# Side-chain replacements in a minibinder against a MerR-family regulator

The target was a putative MerR-family transcriptional regulator from Actinomycetes, possibly a single domain of it: MKSTALTIGQVAEQFGLPTHVLRHWESVGLLHPTRVAGDRRRYTHDDLTRVASIVIAKQAGLPLKDIGTFLAAGDPAARKEVLHRNHRALQAKMAALRAALDLLEAGMNCSHEDITTCPNYRAHLARVGQQGPTSE

The starting design was a 68-residue minibinder: MSEDEMFMRLLRILVAAIMGRMSPEEAKRRAEEVVREYRRSGGRYISDSARELLGLIELMYQAAKRAQ

Predicted structure:
Amino acid sequence: MKSTALTIGQVAEQFGLPTHVLRHWESVGLLHPTRVAGDRRRYTHDDLTRVASIVIAKQAGLPLKDIGTFLAAGDPAARKEVLHRNHRALQAKMAALRAALDLLEAGMNCSHEDITTCPNYRAHLARVGQQGPTSE
Amino acid sequence: MSEDEMFMRLLRILVAAIMGRMSPEEAKRRAEEVVREYRRSGGRYISDSARELLGLIELMYQAAKRAQ
Repeated sequence: MKSTALTIGQVAEQFGLPTHVLRHWESVGLLHPTRVAGDRRRYTHDDLTRVASIVIAKQAGLPLKDIGTFLAAGDPAARKEVLHRNHRALQAKMAALRAALDLLEAGMNCSHEDITTCPNYRAHLARVGQQGPTSE
Repeated sequence: MSEDEMFMRLLRILVAAIMGRMSPEEAKRRAEEVVREYRRSGGRYISDSARELLGLIELMYQAAKRAQ
């Protein structure tokens, strides 16, 4: 039995993506599906793993240029730099989300109509300030 | 079960995890079950593409463990 090759519509449905997104990724060099009769795209298993990798990388916040660098063969140093840069960016995003979640939780535990005057909210900010970013 | 069928099952598992419809922990368990079923059916060859899917599932699992 031969490997399954999917049409662009089947790939789009599989990943929950509009077909124009898949075409855009092709136009910027991230995808190279084969063409068959009638200029129709066919996605092999290698193409599908590449689509999956692109989706995961975009969820991690990588711009398309960095995704292209990471997926390109032949430059391990450039791949490593992409990884380090995006690891730092994701760590910053996680810290921001943690802070936002802490503020929401403080507000959810407060009976005041205005969270900014709430003692629980203000007490939380005071505790965060005491931990300081650099002096331990 | 053919290697092609194993690949497509792994892909569906990975996509479900990406979409948030399945936890990374469950995705890893289901992927292991698919590979075991493939092996029980006499399957021995696993393509580079299927190995990449397994690697992506493992990556999501490890990321989820670090985030606990």

All structures and binding outcomes described here were predicted by computation, and none came from an experiment.

## The site

The site was mostly helical. One stretch of the target presented Gln14 and Phe15, and another ran from His45 and Asp46 through Leu48 and Thr49 to Ile56 and Gln59. A loop near the target's N-terminus supplied Thr4.

In helix 1 of the starting binder, Asp4 hydrogen-bonded to target His45 and the backbone of target Thr4. Binder Phe7, Leu11, Val15 and Ile18 formed a nonpolar stripe that reached from target His45, past Leu48 and Phe15, to Ile56. In helix 3, binder Ser49 and Glu52 hydrogen-bonded to target Asp46 and Thr49, respectively, while binder Leu53 and Leu56 rested on target Thr49 and Ile56.

A script chose the replacements. Each trial was made from, and compared with, the working design, meaning the best design up to that point.

## Trial 1: F7Y, R12K and L14I

When the binder underwent F7Y, R12K and L14I, its complex with the target was predicted to form far less readily. In helix 1, Phe7 had lain against target His45, Leu48 and Thr49, whereas binder Arg12 and Leu14 had only grazed the target. The variant could not be placed reliably. A tyrosine hydroxyl may have been hard to accommodate at position 7, but no replacement could be blamed individually, and all were discarded.

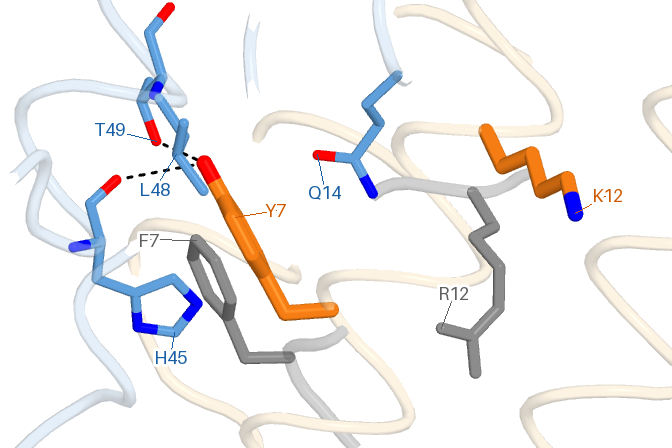
F7Y and R12K, with old side chains in gray, new ones in orange, and target Gln14, His45, Leu48 and Thr49 in blue. Throughout, dashed lines are the polar contacts of just the one model drawn; the text counts only contacts that most of the models share.

## Trial 2: L11M

The binder was altered by L11M, and its predicted grip on the target loosened. Leu11, in helix 1, had touched target Gln14, Phe15 and Leu48. Methionine lost Gln14, although binder Met60 gained contact with target Ile56. The flexible, unbranched chain probably filled this patch less snugly, and leucine stayed.

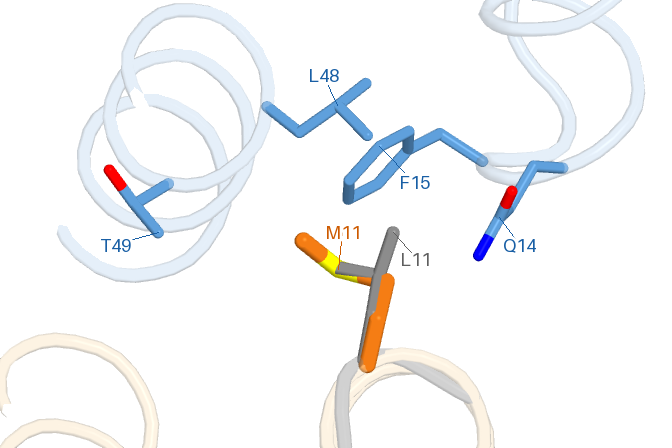
L11M beside target Gln14, Phe15, Leu48 and Thr49.

## Trial 3: F7G, M19F and L56F

Introducing F7G, M19F and L56F greatly decreased the binder's predicted affinity. Glycine removed the ring that had covered target His45, Leu48 and Thr49, and glycine also tends to destabilize helices. The other replacements added rings where binder Met19 had brushed target Phe15 and binder Leu56 had met target Ile56. No dependable binding arrangement emerged, and the effects could not be separated. None was kept.

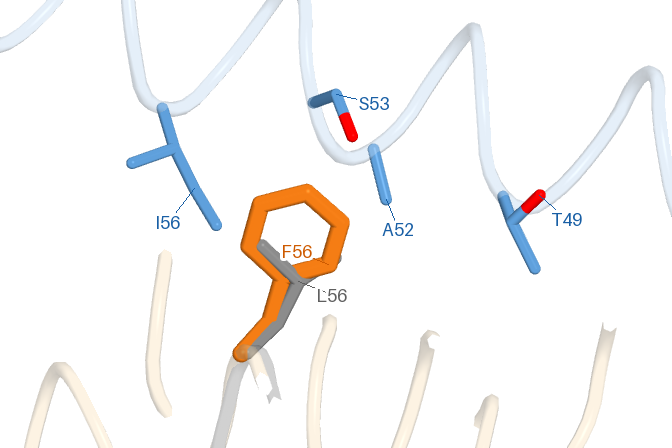
L56F, laid onto the earlier design's pose, with target Thr49, Ala52, Ser53 and Ile56.

## Trial 4: L14A

With L14A, the complex was expected to form less readily. Leu14, in helix 1, had only skimmed target Ala52 and Ile56, and alanine made no lasting contact. Elsewhere, binder Leu11 lost its packing against target Phe15, as did binder Glu52 against target Thr49. This suggested that Leu14 braced the residues that made the interface, and it was retained.

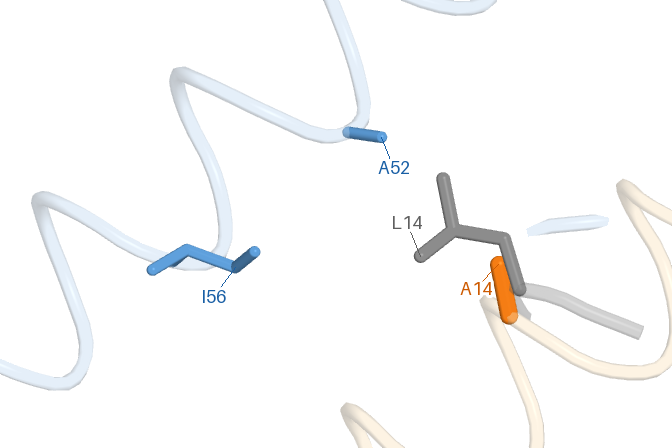
L14A near target Ala52 and Ile56.

## Trial 5: M19F

Altering the binder by M19F alone kept its modelled grip about as it was. This helix 1 position exchanged a glancing contact with target Phe15 for packing against target Val55, while binder Glu52 stopped packing against target Thr49. The gain and loss may have offset each other. The replacement was not adopted, but it evidently could not account for trial 3 by itself.

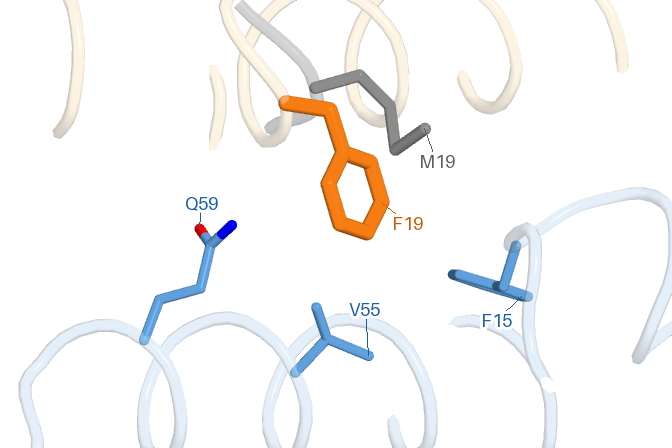
M19F with target Phe15, Val55 and Gln59.

## Trial 6: F7I, R12E and L53K

Introducing F7I, R12E and L53K sharply decreased the computed affinity. Isoleucine removed the aromatic ring beside target His45 and Leu48, glutamate reversed a charge near target Gln14, and lysine put a charge where Leu53 of helix 3 had covered target Thr49. Loss of nonpolar packing was a plausible cause, but there was no trustworthy complex to inspect. The working design stood.

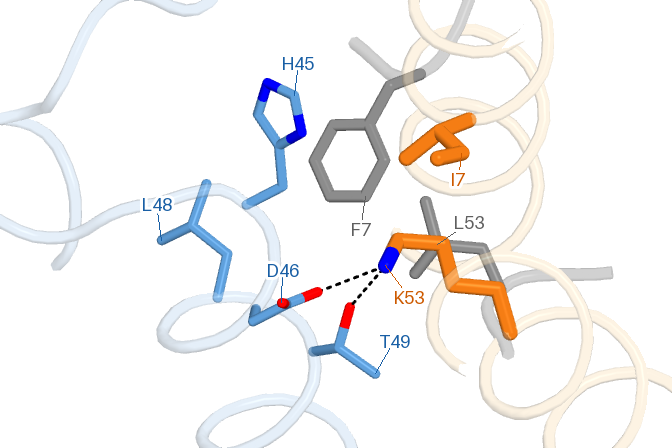
F7I and L53K with target His45, Asp46, Leu48 and Thr49.

## Trial 7: E3Y, S49A and G55F

When the binder underwent E3Y, S49A and G55F, the complex was predicted to form more readily. In helix 1, Glu3 had made no persistent contact, whereas Tyr3 lay against target His45. In helix 3, Ala49 gave up serine's hydrogen bond to target Asp46 but nestled against both that residue and target His45. Binder position 55 had no regular partner on the target before or after.

Binder Asp4 lost its packing against target His45, and binder Glu52 its hydrogen bond to target Thr49. The new packing may have outweighed these losses, and replacing glycine may have steadied helix 3, but the credit could not be divided. All three replacements entered the working design.

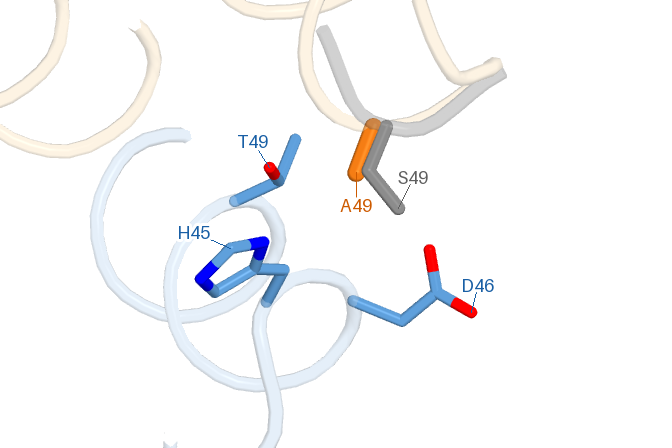
S49A beside target His45, Asp46 and Thr49.

## Trial 8: A49G

The binder was altered by A49G, which loosened its predicted grip. Without the methyl group, this helix 3 position no longer pressed against target His45 and Asp46. A backbone hydrogen bond to target Thr49 and renewed packing of binder Asp4 against target His45 did not compensate. Alanine probably offered both a close fit and a firmer helix, and it remained.

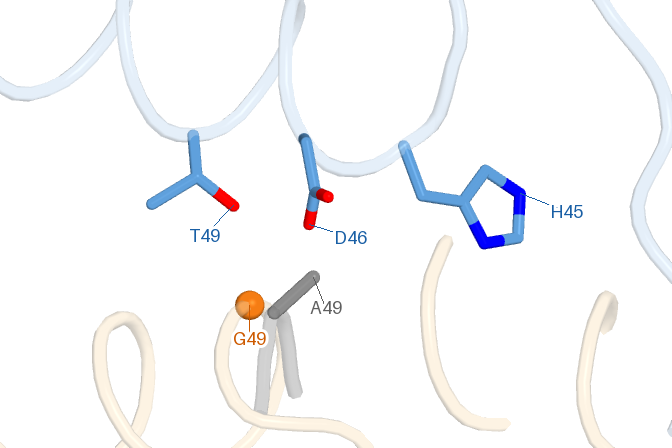
A49G beside target His45, Asp46 and Thr49.

## Trial 9: Y45N

Introducing Y45N left the predicted affinity essentially unchanged. Binder Tyr45, in a loop, had leaned on target Met1, and asparagine made no stable contact. Binder Asp4 also lost its hydrogen bond to the backbone of target Thr4. The contact with the very end of the target chain thus seemed to matter little. The working design kept tyrosine.

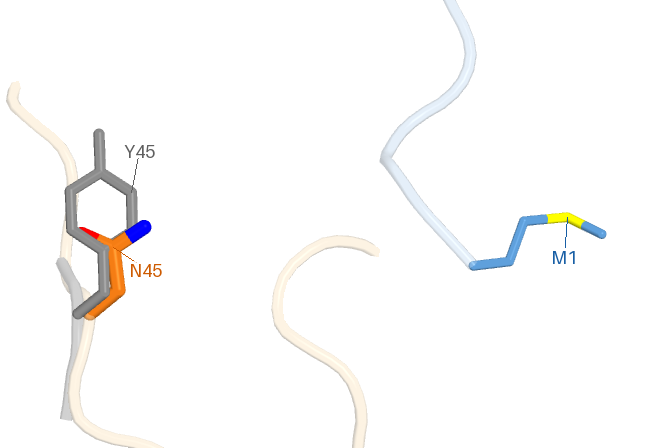
Y45N near target Met1.

## Trial 10: V15S, Y45V and L56V

With V15S, Y45V and L56V, the complex was expected to form far less readily. Val15, in helix 1, had rested on target Phe15. Serine instead lay against target Gln14 and hydrogen-bonded to its side chain and backbone. Binder Val45 and Val56 preserved the contacts with target Met1 and Ile56. Binder Ile18 gained target Val55, while binder Ala49 lost target Asp46.

Trading nonpolar cover of an aromatic ring for hydrogen bonds that water could also supply was a likely cost, though V15S was never tried alone. The set was dropped.

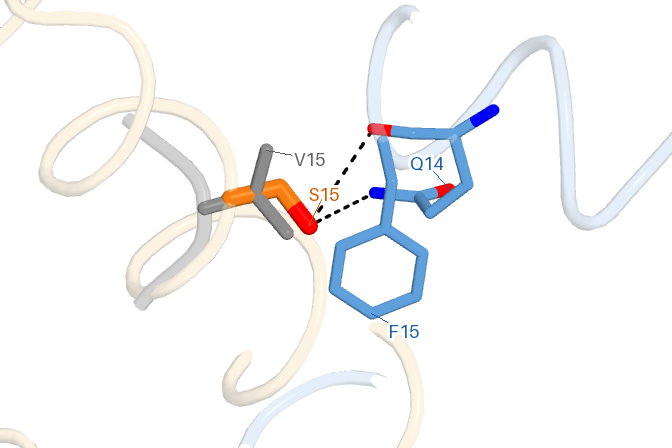
V15S with target Gln14 and Phe15.

## Trial 11: Y3W

Altering the binder by Y3W kept its computed grip much as it was. Tryptophan, near the start of helix 1, retained tyrosine's contact with target His45 and also reached target Met1, Lys2 and Ser3. Binder Asp4 regained packing against target His45. The added contacts brought no clear benefit, perhaps because the target's N-terminus was flexible, and Tyr3 stayed.

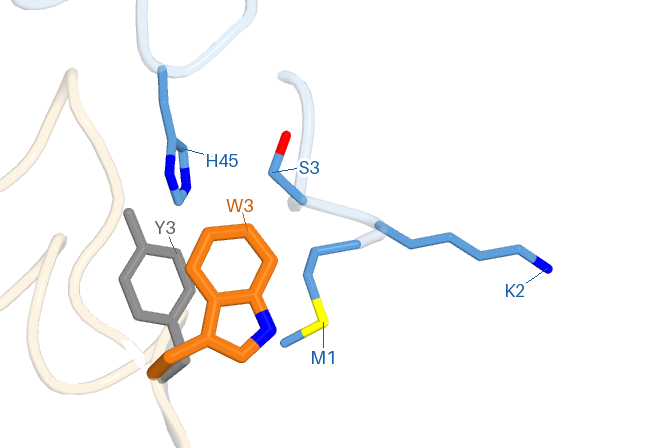
Y3W with target Met1, Lys2, Ser3 and His45.

## Trial 12: L11N

Introducing L11N decreased the predicted affinity. Asparagine hydrogen-bonded to target Gln14 but surrendered leucine's packing against target Gln14, Phe15 and Leu48, although binder Met8 now met that Leu48. A small polar amide apparently could not make up for the lost nonpolar surface in the middle of the helix 1 stripe. Leucine was retained.

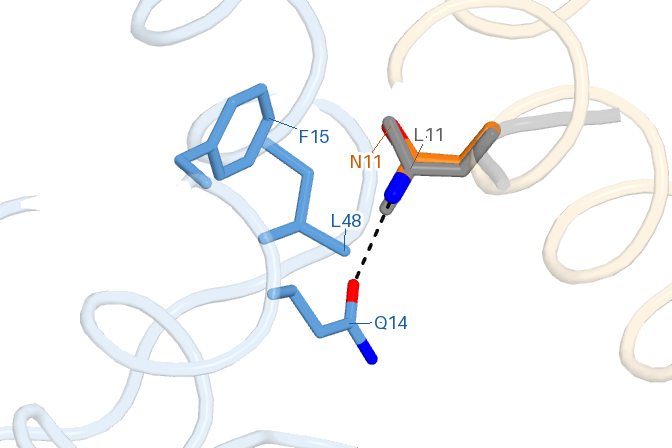
L11N beside target Gln14, Phe15 and Leu48.

## Trial 13: F7W, R12S and E52F

When the binder underwent F7W, R12S and E52F, the complex was predicted to form far less readily. Binder Phe7 had sat against target His45 and Leu48, binder Arg12 at the edge of target Gln14, and binder Glu52 against target Thr49. The variant's position on the target was too uncertain to interpret, and it was discarded. Every variant lacking Phe7 had now fared this way, which suggested a closely fitted site, although each carried other replacements too.

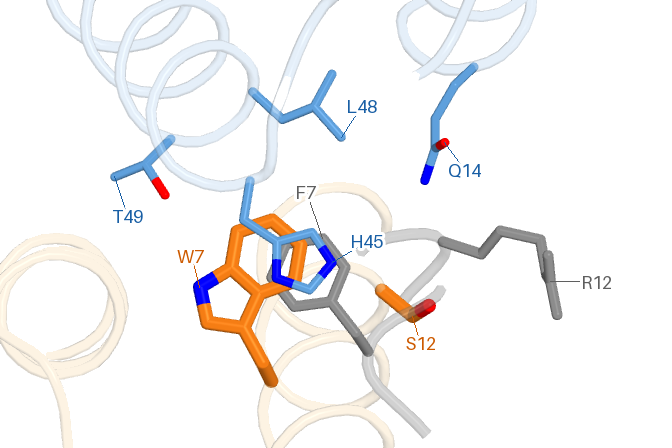
F7W and R12S with target Gln14, His45, Leu48 and Thr49.

## Trial 14: D4L

The binder was altered by D4L, and its modelled grip loosened greatly. Asp4, early in helix 1, had hydrogen-bonded to target His45 and to both the backbone and side chain of target Thr4. Leucine's side chain cannot make such bonds, and no reliable complex was obtained. Because the replacement came alone, it pointed to Asp4 as a polar anchor. Aspartate stayed.

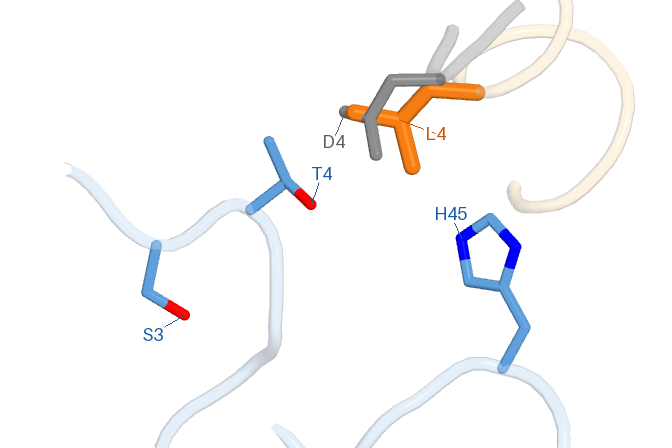
D4L near target Ser3, Thr4 and His45.

## Trial 15: L56M

Introducing L56M left the computed affinity about the same. Leu56, in helix 3, had contacted target Ile56, and methionine extended this to target Ala52 and Ser53. Binder Ile18 gained target Val55, but binder Asp4 lost its bond to the backbone of target Thr4. Either nonpolar chain seemed adequate here, and the working design kept leucine.

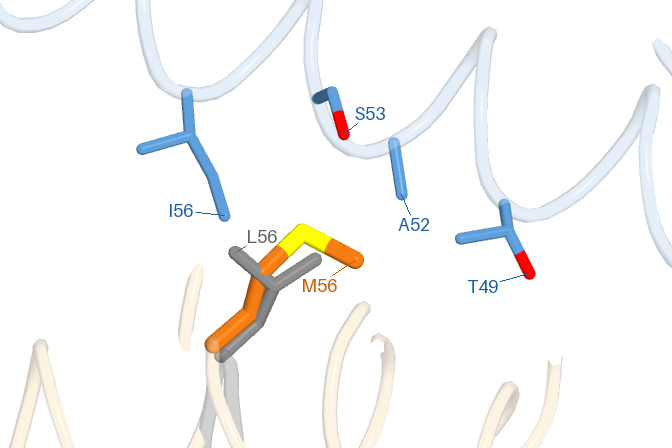
L56M with target Thr49, Ala52, Ser53 and Ile56.

## Trial 16: E52T

With E52T, the complex was expected to form about as readily as before. Threonine, like glutamate, lay against target Thr49 from helix 3, so that contact apparently required neither a long side chain nor a negative charge. The replacement was not carried forward.

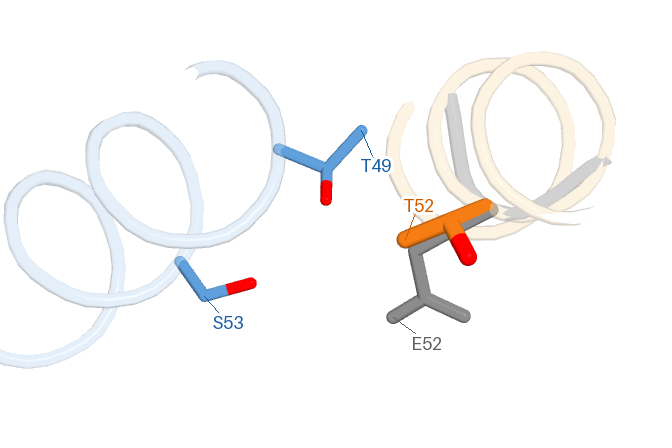
E52T beside target Thr49 and Ser53.

## Trial 17: L11Y

The binder was altered by L11Y, and its predicted grip tightened. Tyrosine preserved leucine's packing against target Gln14, Phe15 and Leu48 and added a hydrogen bond to that Gln14. Nearer the start of helix 1, binder Asp4 gained packing against target Ser3, Thr4 and His45.

Methionine had kept only part of the packing, and asparagine had offered the hydrogen bond without it. Tyrosine probably did better because it supplied both, and it joined the working design.

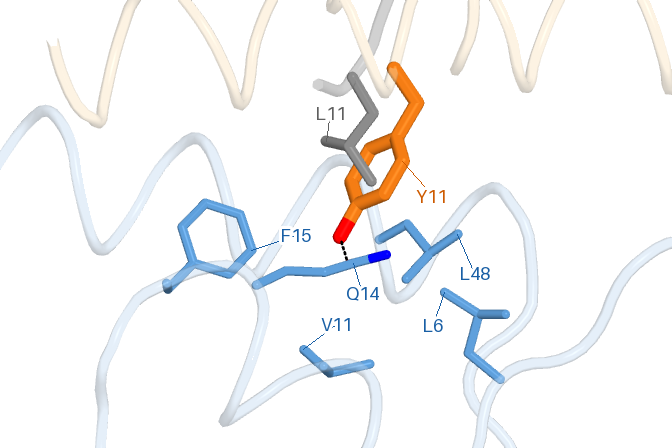
L11Y among target Leu6, Val11, Gln14, Phe15 and Leu48.

## The final design

The best design overall carried E3Y, L11Y, S49A and G55F: MSYDEMFMRLYRILVAAIMGRMSPEEAKRRAEEVVREYRRSGGRYISDAARELLFLIELMYQAAKRAQ

It was predicted to bind far better than the starting design, and its interface was modelled with confidence.

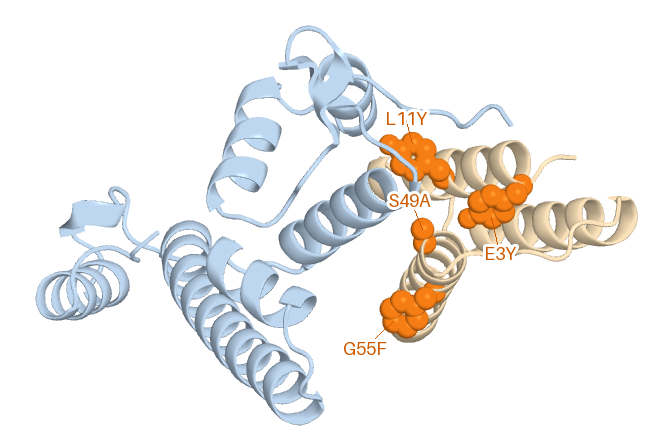
The whole final complex, with the target in pale blue, the binder in pale orange, and side chains that differ from the start as orange spheres.

## What this target wants from a binder

In helix 1, the predictions favored a polar anchor followed by a largely nonpolar stripe. Binder Asp4 supplied hydrogen bonds to target Thr4 and His45, and binder Tyr11 covered target Phe15 and Leu48 while bonding to target Gln14. Binder Leu14 appeared to support the stripe, and binder Ile18, never varied, reached target Ile56 and Gln59. Combined replacements suggested, less firmly, keeping phenylalanine at binder position 7 and a nonpolar side chain at 15.

Around target His45, the favored design carried an aromatic residue at binder position 3 and alanine at 49, though these arrived together with G55F. Further along helix 3, Leu53 and Leu56 covered target Thr49 and Ile56. Methionine served about equally at binder position 56, and positions 19, 45 and 52 each tolerated the single replacement tried.

The predictions disfavored making the anchor nonpolar, trimming binder position 14 to alanine or 49 to glycine, and giving up packing around target Phe15 for hydrogen bonds. On that patch, a new hydrogen bond accompanied better predicted binding only when the packing was preserved.